Biochemist: The target is HopPmaJ(Pto), a bacterial type III effector, and the binder is a helical minibinder of 91 residues.

The target sequence is: MHQEPFLQALRQAPEGQTFQATQAFIDTAFHYRPTRFSNGPLVNEAGKNEGSCKIFAMALLLGLSESECLQCFGDYYRIDVLDNPQAKDHANIRQFIKTGYAGLQFDEPALRLRNSPESR

The starting design is: MSLLERVVRRLRRLAREAPKEDPDAAFAAETLAEVVLAEAREEGGELTPRQLRRLVRRLRRNARYMPPAARAHRERYLDEVEEEIEEEERR

Backbone model:
Amino acid sequence: MHQEPFLQALRQAPEGQTFQATQAFIDTAFHYRPTRFSNGPLVNEAGKNEGSCKIFAMALLLGLSESECLQCFGDYYRIDVLDNPQAKDHANIRQFIKTGYAGLQFDEPALRLRNSPESR
Amino acid sequence: MSLLERVVRRLRRLAREAPKEDPDAAFAAETLAEVVLAEAREEGGELTPRQLRRLVRRLRRNARYMPPAARAHRERYLDEVEEEIEEEERR
């Protein structure tokens, strides 16, 4: 049930979503596994850009629109990227604006059930 | 029992019955149940067959960008949701 309240809050007030609240939700709801992923021409090795890895993986799982996915980055998107279109920071956010989900490719699932038992 | 209740109940049963050797199957079914509930809340608390089919189409599009194992689980459980839609439409 904990995914539904997050989705409701995001959809009711998308411009109020913060990066910190999103990361806290992901860390509570899922078990994260560092995973290699590409984002257009950007290759992110496992363990790199973990905030982006978590948000993009969560967004696909929960069926977020590309706009909702971007809002989950909070002020990194709304201020750092949108107010500074010529800057070079936050490369994964800037790239996702260009190519969206079609540019994403994960080697393995980055998110699983929190506290899933190991088989055997 | 409403379409929403049947779909959520079916997905939660599938999550419970999923093989313990494949915890990602249970995860996928439970996650889909939560996504359906969130969609229903956005639509005023219930889902018509048309609204639910629209959600299914969106999730199938997004599934193309998921890793293969996660995509397979998502597509399998979306088939279960479509079966409930078809049963509702036969009333």

What does the site look like?

Structural biologist: The structures and binding changes all come from a model that predicts and rates each variant's interface, not from measurement. The target offers a nonpolar patch around Phe30, Leu61, Leu62 and Leu111, bordered by charged Glu4, Arg11, Glu108 and Arg112. The binder meets it with helices 2 to 4 and the loop before helix 4. Each step is compared with the reference, the best design so far.

Biochemist: What does Arg41→Lys do in the binder's helix 2?

Structural biologist: Predicted binding is about the same, so the reference stays. Lysine keeps the salt bridge to target Glu4 and still rests against Gln8, though without arginine's hydrogen bond. Binder Glu42 also gains contact with target Arg11. Either positive side chain seems adequate here.

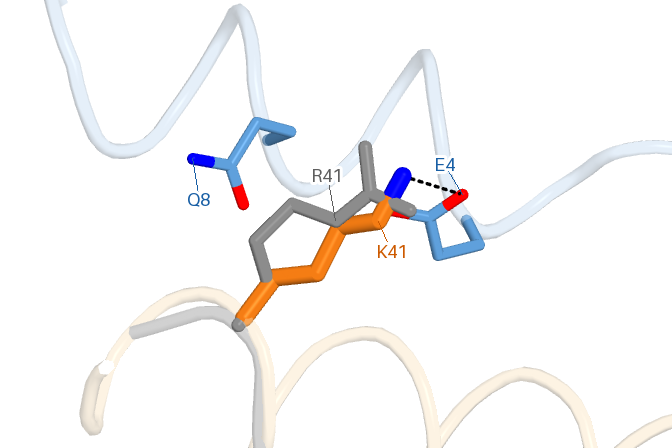
Arg41→Lys beside target Glu4 and Gln8, with the old side chain gray, the new one orange and target residues blue. The close-ups each come from a single predicted structure, whose polar contacts are dashed; the description keeps to bonds found in a majority of the models.

Biochemist: And Leu59→Gln, in helix 3?

Structural biologist: It is predicted to weaken binding greatly. The leucine only grazes target Gly63, yet the variant cannot be placed reliably on the target. So slight a contact does not explain the loss.

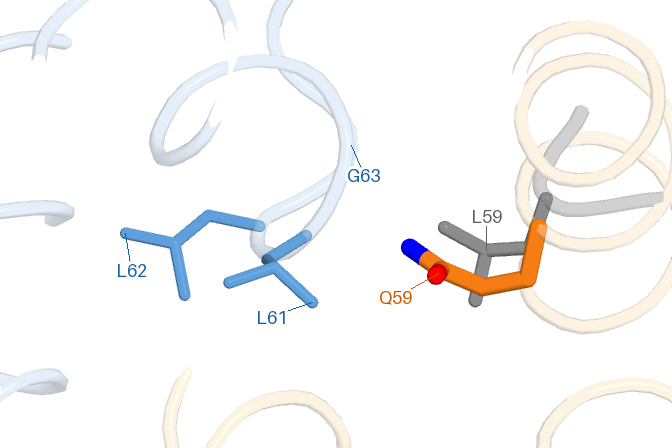
Leu59→Gln near target Leu61, Leu62 and Gly63.

Biochemist: How does Phe27→Ile + Val35→Ala fare?

Structural biologist: This helix 2 pair underperforms in silico. Phe27 lies against target Phe30, Leu61, Leu111, Arg112 and Leu113, whereas isoleucine reaches only Arg112. Alanine gives up valine's contact with target Leu62. New contacts form elsewhere, but probably cannot make up for uncovering the nonpolar patch.

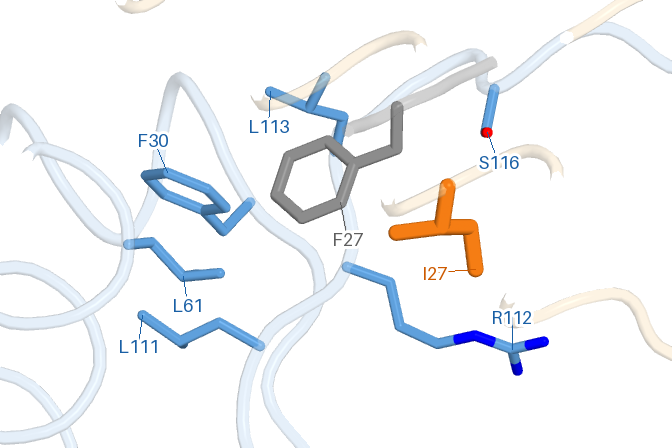
Phe27→Ile among target Phe30, Leu61, Leu111, Arg112 and Leu113.

Biochemist: What about Thr31→Asn + Glu34→Trp, on the same helix?

Structural biologist: That is a large predicted loss, with no dependable bound arrangement. In the reference, Thr31 brushes target Gln3, Leu61 and Leu62, while Glu34 hydrogen-bonds to the backbone of target Glu4. Tryptophan cannot accept that bond as a carboxylate does, and asparagine may be too polar beside the leucines. Either could be responsible.

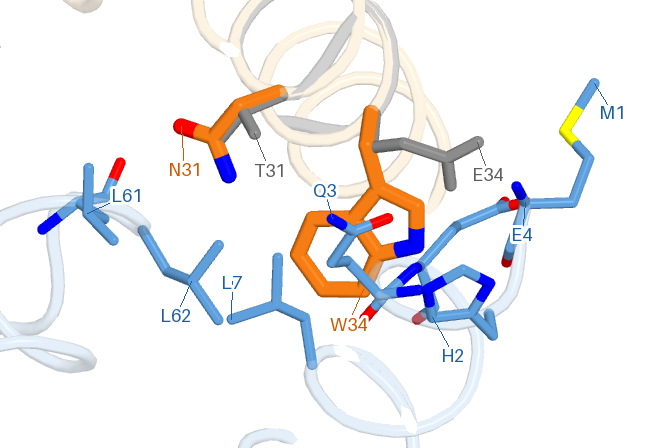
Thr31→Asn + Glu34→Trp, laid onto the reference's pose, near target Gln3, Glu4, Leu61 and Leu62.

Biochemist: What comes of Ala26→Ser + Pro67→Glu?

Structural biologist: The variant is expected to be a weaker binder. In helix 2, serine loses alanine's faint touch on target Leu113. In the loop, Pro67 sits against target Phe106, Glu108 and Pro109; glutamate loses Phe106 and brings its negative charge near Glu108. Repulsion and lost packing are plausible causes, though neither replacement is tested alone.

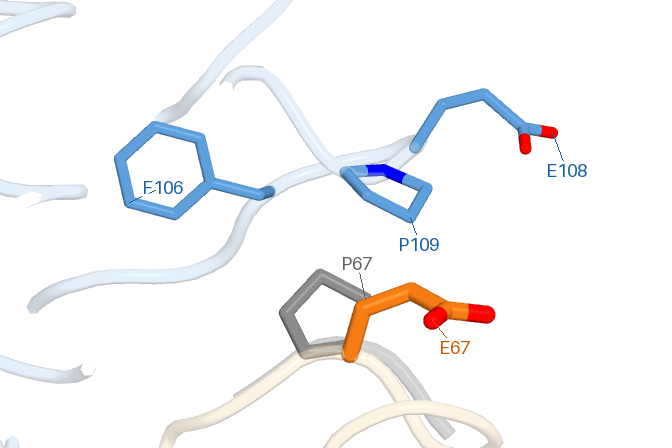
Pro67→Glu beside target Phe106, Glu108 and Pro109.

Biochemist: And Leu52→Ala, in helix 3?

Structural biologist: It is predicted to strengthen binding, and the variant becomes the reference. Neither side chain makes lasting contact with the target, so the contacts do not explain the gain.

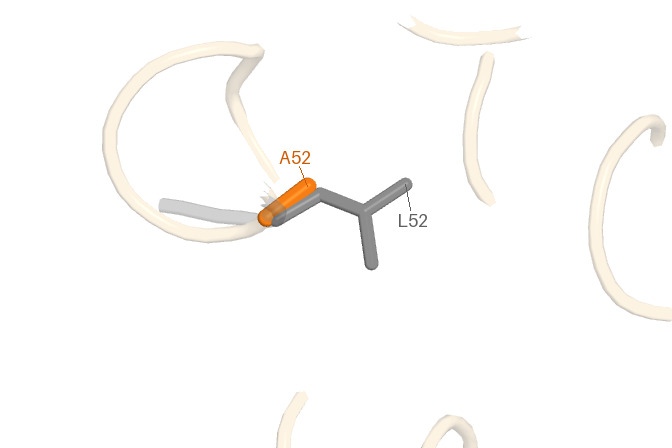
Leu52→Ala, with no target residue close enough to be drawn.

Biochemist: With Ala52 in place, what does Leu59→Gln do?

Structural biologist: Again it brings a large predicted loss. Leu59 still only skims target Gly63, and the variant's placement is uncertain, leaving the cause unclear.

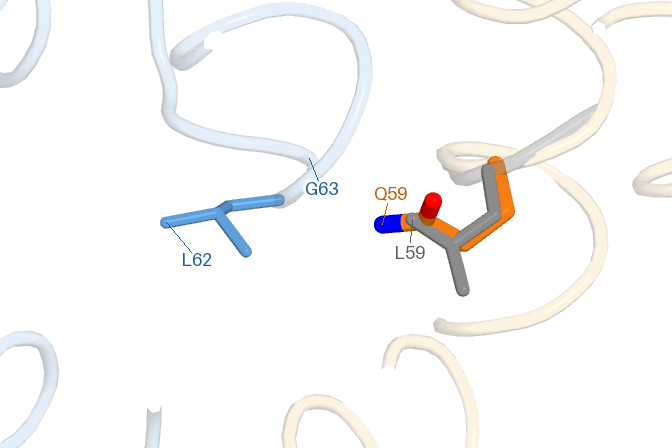
Leu59→Gln near target Leu62 and Gly63.

Biochemist: How about Asp24→Phe + Leu37→Ala + Pro67→Asp?

Structural biologist: It underperforms badly in silico, and no trustworthy complex emerges. In this reference, helix 2 residues Asp24 and Leu37 lightly touch target Arg112 and Glu4, respectively, while Pro67 rests on target Phe106, Glu108 and Pro109. Another acid near Glu108 may be unwelcome, but its share of the loss is unknown.

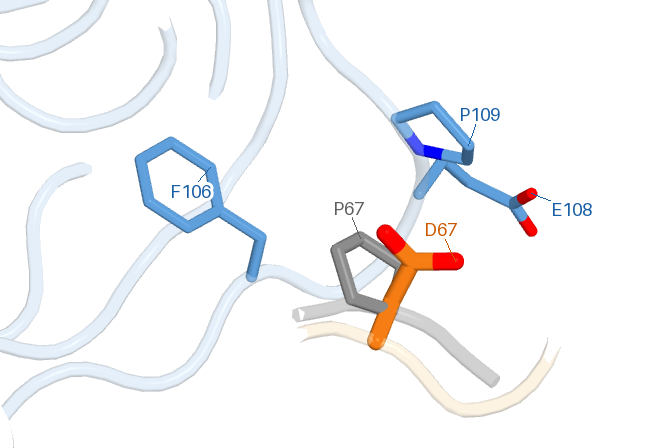
Pro67→Asp beside target Phe106, Glu108 and Pro109.

Biochemist: What does Arg41→Lys do on this reference?

Structural biologist: It leaves predicted binding essentially unchanged and is not kept. The salt bridge to target Glu4 survives, while the hydrogen bond to Gln8 gives way to simple packing, suggesting that this bond adds little.

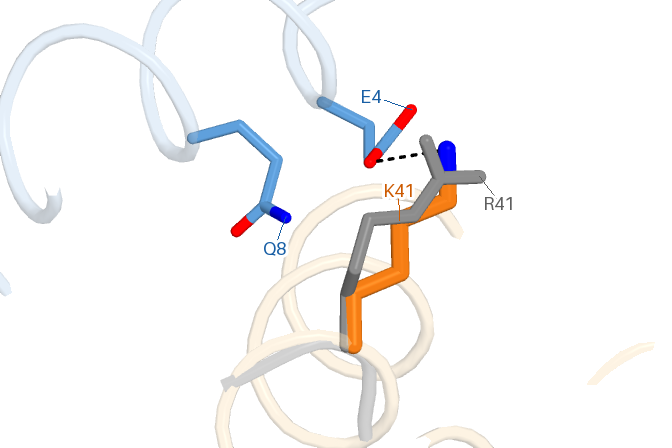
Arg41→Lys with target Glu4 and Gln8.

Biochemist: And Glu34→Asn + Val35→His + Tyr65→Ile?

Structural biologist: Together they are predicted to weaken binding sharply, leaving the binder's position unresolved. The reference has Glu34 bonded to the backbone of target Glu4, Val35 against target Leu62, and Tyr65, in helix 3, against target Leu60, Tyr101 and Ala102. Asparagine's shorter reach, histidine's polar bulk or the missing tyrosine ring could each matter.

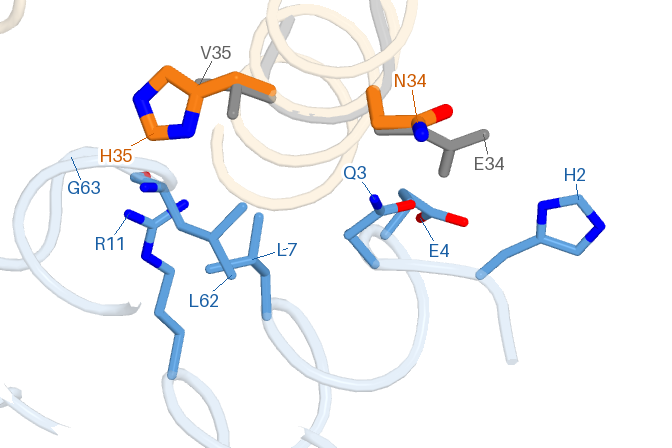
Glu34→Asn + Val35→His, laid onto the reference's pose, near target Gln3, Glu4, Leu7 and Leu62.

Biochemist: What happens with Glu42→Asp, in helix 2?

Structural biologist: The result is a predicted loss. Glutamate hardly reaches target Arg11, whereas aspartate forms a salt bridge with it. Binder Arg41 loses its hydrogen bond to target Gln8, but lysine at 41 loses that without penalty, so the contacts offer no clear explanation. An added salt bridge need not improve a design.

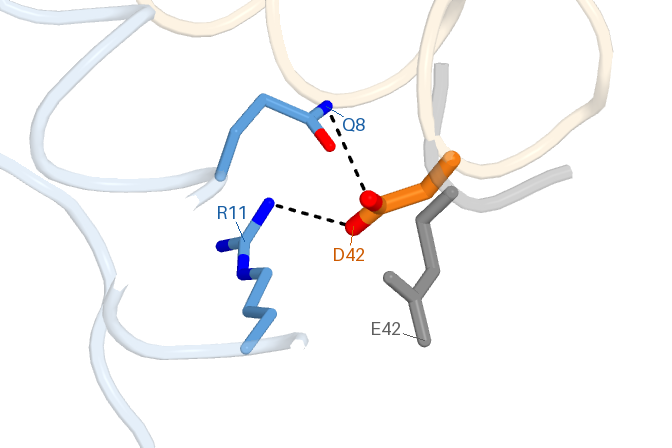
Glu42→Asp near target Gln8 and Arg11.

Biochemist: How does Arg58→Glu + Asn62→His + Tyr65→Gly fare, all in helix 3?

Structural biologist: It is expected to be a much weaker binder. Glutamate removes Arg58's like-charge approach to target Arg11, but also its hydrogen bond to the Gly63 backbone. His62 fits more closely than asparagine against target Leu60, Gly63 and Tyr101, and bonds to the Leu64 backbone. Gly65 trades tyrosine's packing for a backbone hydrogen bond with target Phe106. Losing the ring, or loosening the helix with glycine, may outweigh the new contacts.

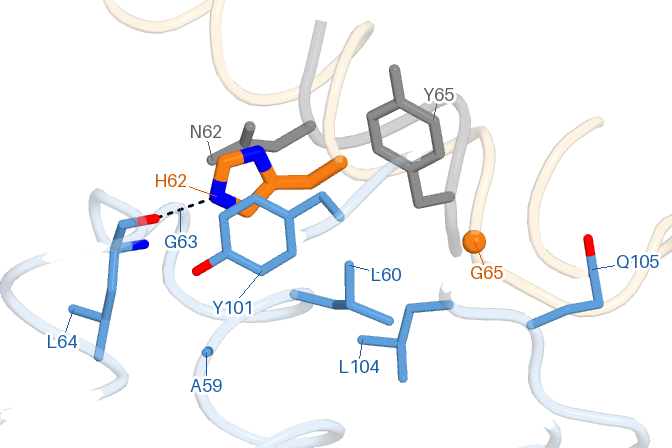
Asn62→His + Tyr65→Gly near target Leu60, Gly63, Leu64 and Tyr101.

Biochemist: What about Thr31→Ile + Ala70→Tyr?

Structural biologist: This pair outperforms the reference in silico, and both replacements are carried forward. Thr31 lies against target Leu61; isoleucine also reaches Gln3 and Phe30. In helix 4, Ala70 just brushes target Pro109, while tyrosine covers Leu61 and Pro109 and hydrogen-bonds to the Leu111 backbone. Binder Tyr65 loses contact with target Leu60. Fuller coverage of the nonpolar patch probably helps, though the credit cannot be divided.

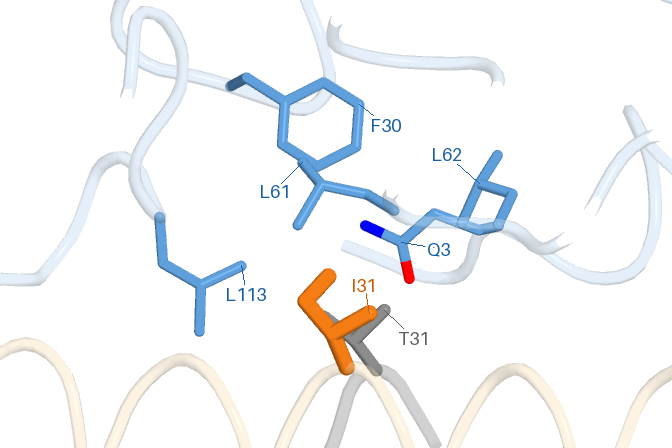
Thr31→Ile among target Gln3, Phe30, Leu61, Leu62 and Leu113.

Biochemist: And Met66→Leu, in the loop?

Structural biologist: It is predicted to weaken binding. Methionine contacts target Leu61, and leucine adds Leu60. However, binder Tyr70 loses its hydrogen bond to the backbone of target Leu111. That may be the cost in this setting, even though binder Glu34 no longer sits near the like charge of target Glu4.

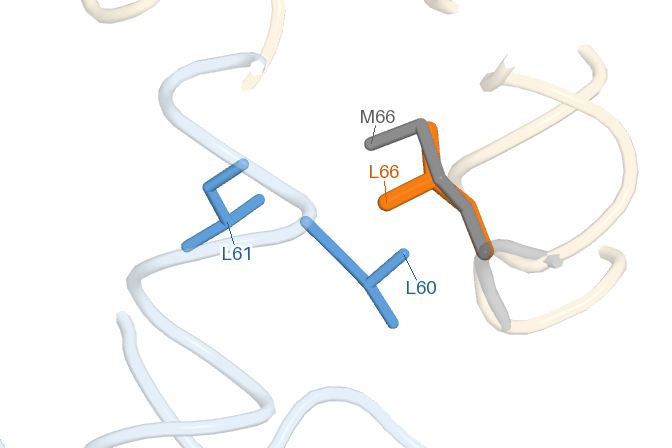
Met66→Leu beside target Leu60 and Leu61.

Biochemist: What does Ala28→Ile + Leu59→Gln + Met66→Leu give?

Structural biologist: A large predicted gain, making it the new reference. Ile28, in helix 2, grazes target Leu61, where alanine has no lasting contact. Gln59 skims target Leu62 as well as Gly63, and Leu66 again meets target Leu60 and Leu61, now with binder Tyr70's hydrogen bond intact.

Contacts shift along helix 2: Ile31 exchanges target Leu61 for Leu62, Glu34 gains target His2, and Leu37 gains target Glu4, while Asp24 loses its salt bridge to target Arg112 and Glu42 its packing on target Arg11. Gln59 and Leu66 each underperform alone, so their effects appear to depend on context. Perhaps the helices settle differently with Ile28, but no step isolates it.

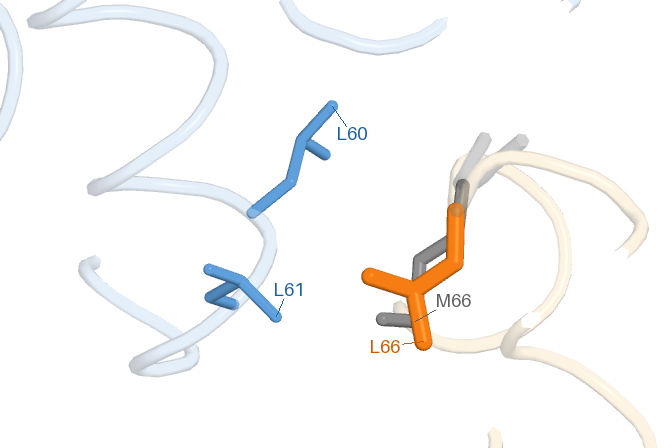
Met66→Leu with target Leu60 and Leu61.

Biochemist: How about Glu34→Arg + Tyr65→Lys?

Structural biologist: That underperforms by a wide margin in silico. Glu34 hydrogen-bonds to target His2 and the backbone of Gln3 and Glu4; arginine merely leans on Gln3. Lysine keeps target Tyr101 but swaps Ala102 for Leu60, and binder Ile31 and Leu37 lose contacts too. A positive charge near target Glu4 looks attractive, but the backbone amides at the start of that helix probably prefer an acceptor. Lys65 may also contribute.

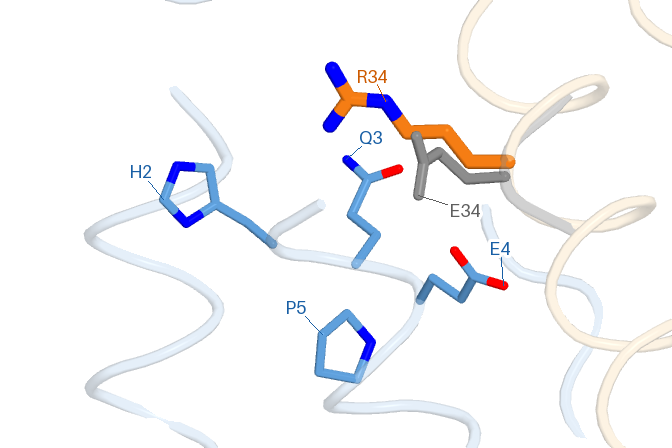
Glu34→Arg near target His2, Gln3, Glu4 and Pro5.

Biochemist: And Pro23→Met + Phe27→Tyr + Ile31→Trp, in helix 2?

Structural biologist: A far weaker binder is expected, with no convincing placement. Pro23 only brushes target Leu113 and Pro117, but Phe27 and Ile31 both nestle against target Phe30 and nearby leucines. An added hydroxyl and a bulky indole may not fit there, although these effects cannot be separated.

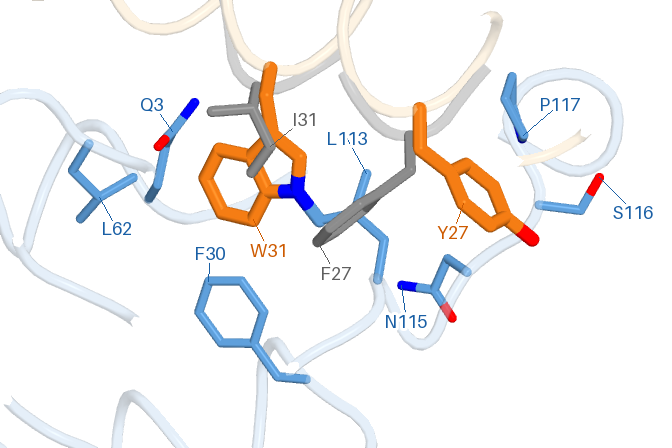
Phe27→Tyr + Ile31→Trp near target Gln3, Phe30, Leu62 and Leu113.

Biochemist: Which design is best overall?

Structural biologist: The one carrying Ala28→Ile + Thr31→Ile + Leu52→Ala + Leu59→Gln + Met66→Leu + Ala70→Tyr. It is predicted to bind far more strongly than the start, with a confidently modelled interface.

Its sequence is: MSLLERVVRRLRRLAREAPKEDPDAAFIAEILAEVVLAEAREEGGELTPRQARRLVRRQRRNARYLPPAYRAHRERYLDEVEEEIEEEERR

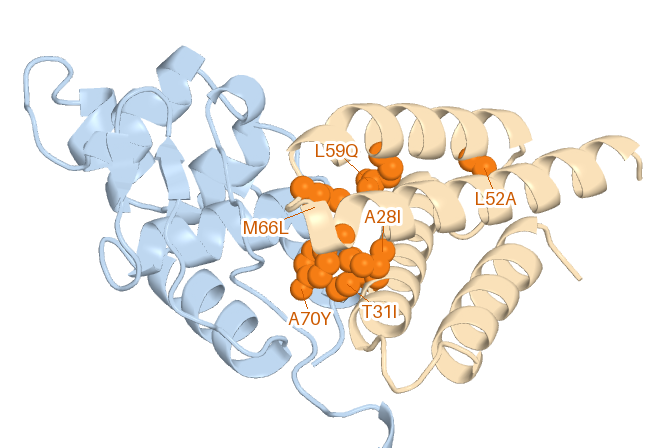
The whole final complex, with the target pale blue, the binder pale orange and side chains that differ from the start as orange spheres.

Biochemist: So what does this target want from a binder?

Structural biologist: The predictions favor close nonpolar coverage of the target's Phe30 and its leucines at 60 to 62, supplied by binder Phe27, Ile31, Val35, Leu66 and Tyr70. Alongside these, they favor an aromatic Tyr65 against target Tyr101 and Ala102, and Pro67 against target Phe106 and Pro109.

The favored polar contacts largely involve the target's backbone: binder Glu34 bonds to Gln3 and Glu4, binder Tyr70 to Leu111, and binder Arg74 to Leu61. At binder position 41, either arginine or lysine pairs with target Glu4. Ala52 is favored for reasons the contacts do not reveal, and Ile28, Gln59 and Leu66 are favored as a set.

The predictions disfavor aspartate at binder position 42 and, judging only from combined replacements, acids at 67, smaller side chains at 27 and 35, extra bulk at 27 and 31, and giving up Glu34 or Tyr65.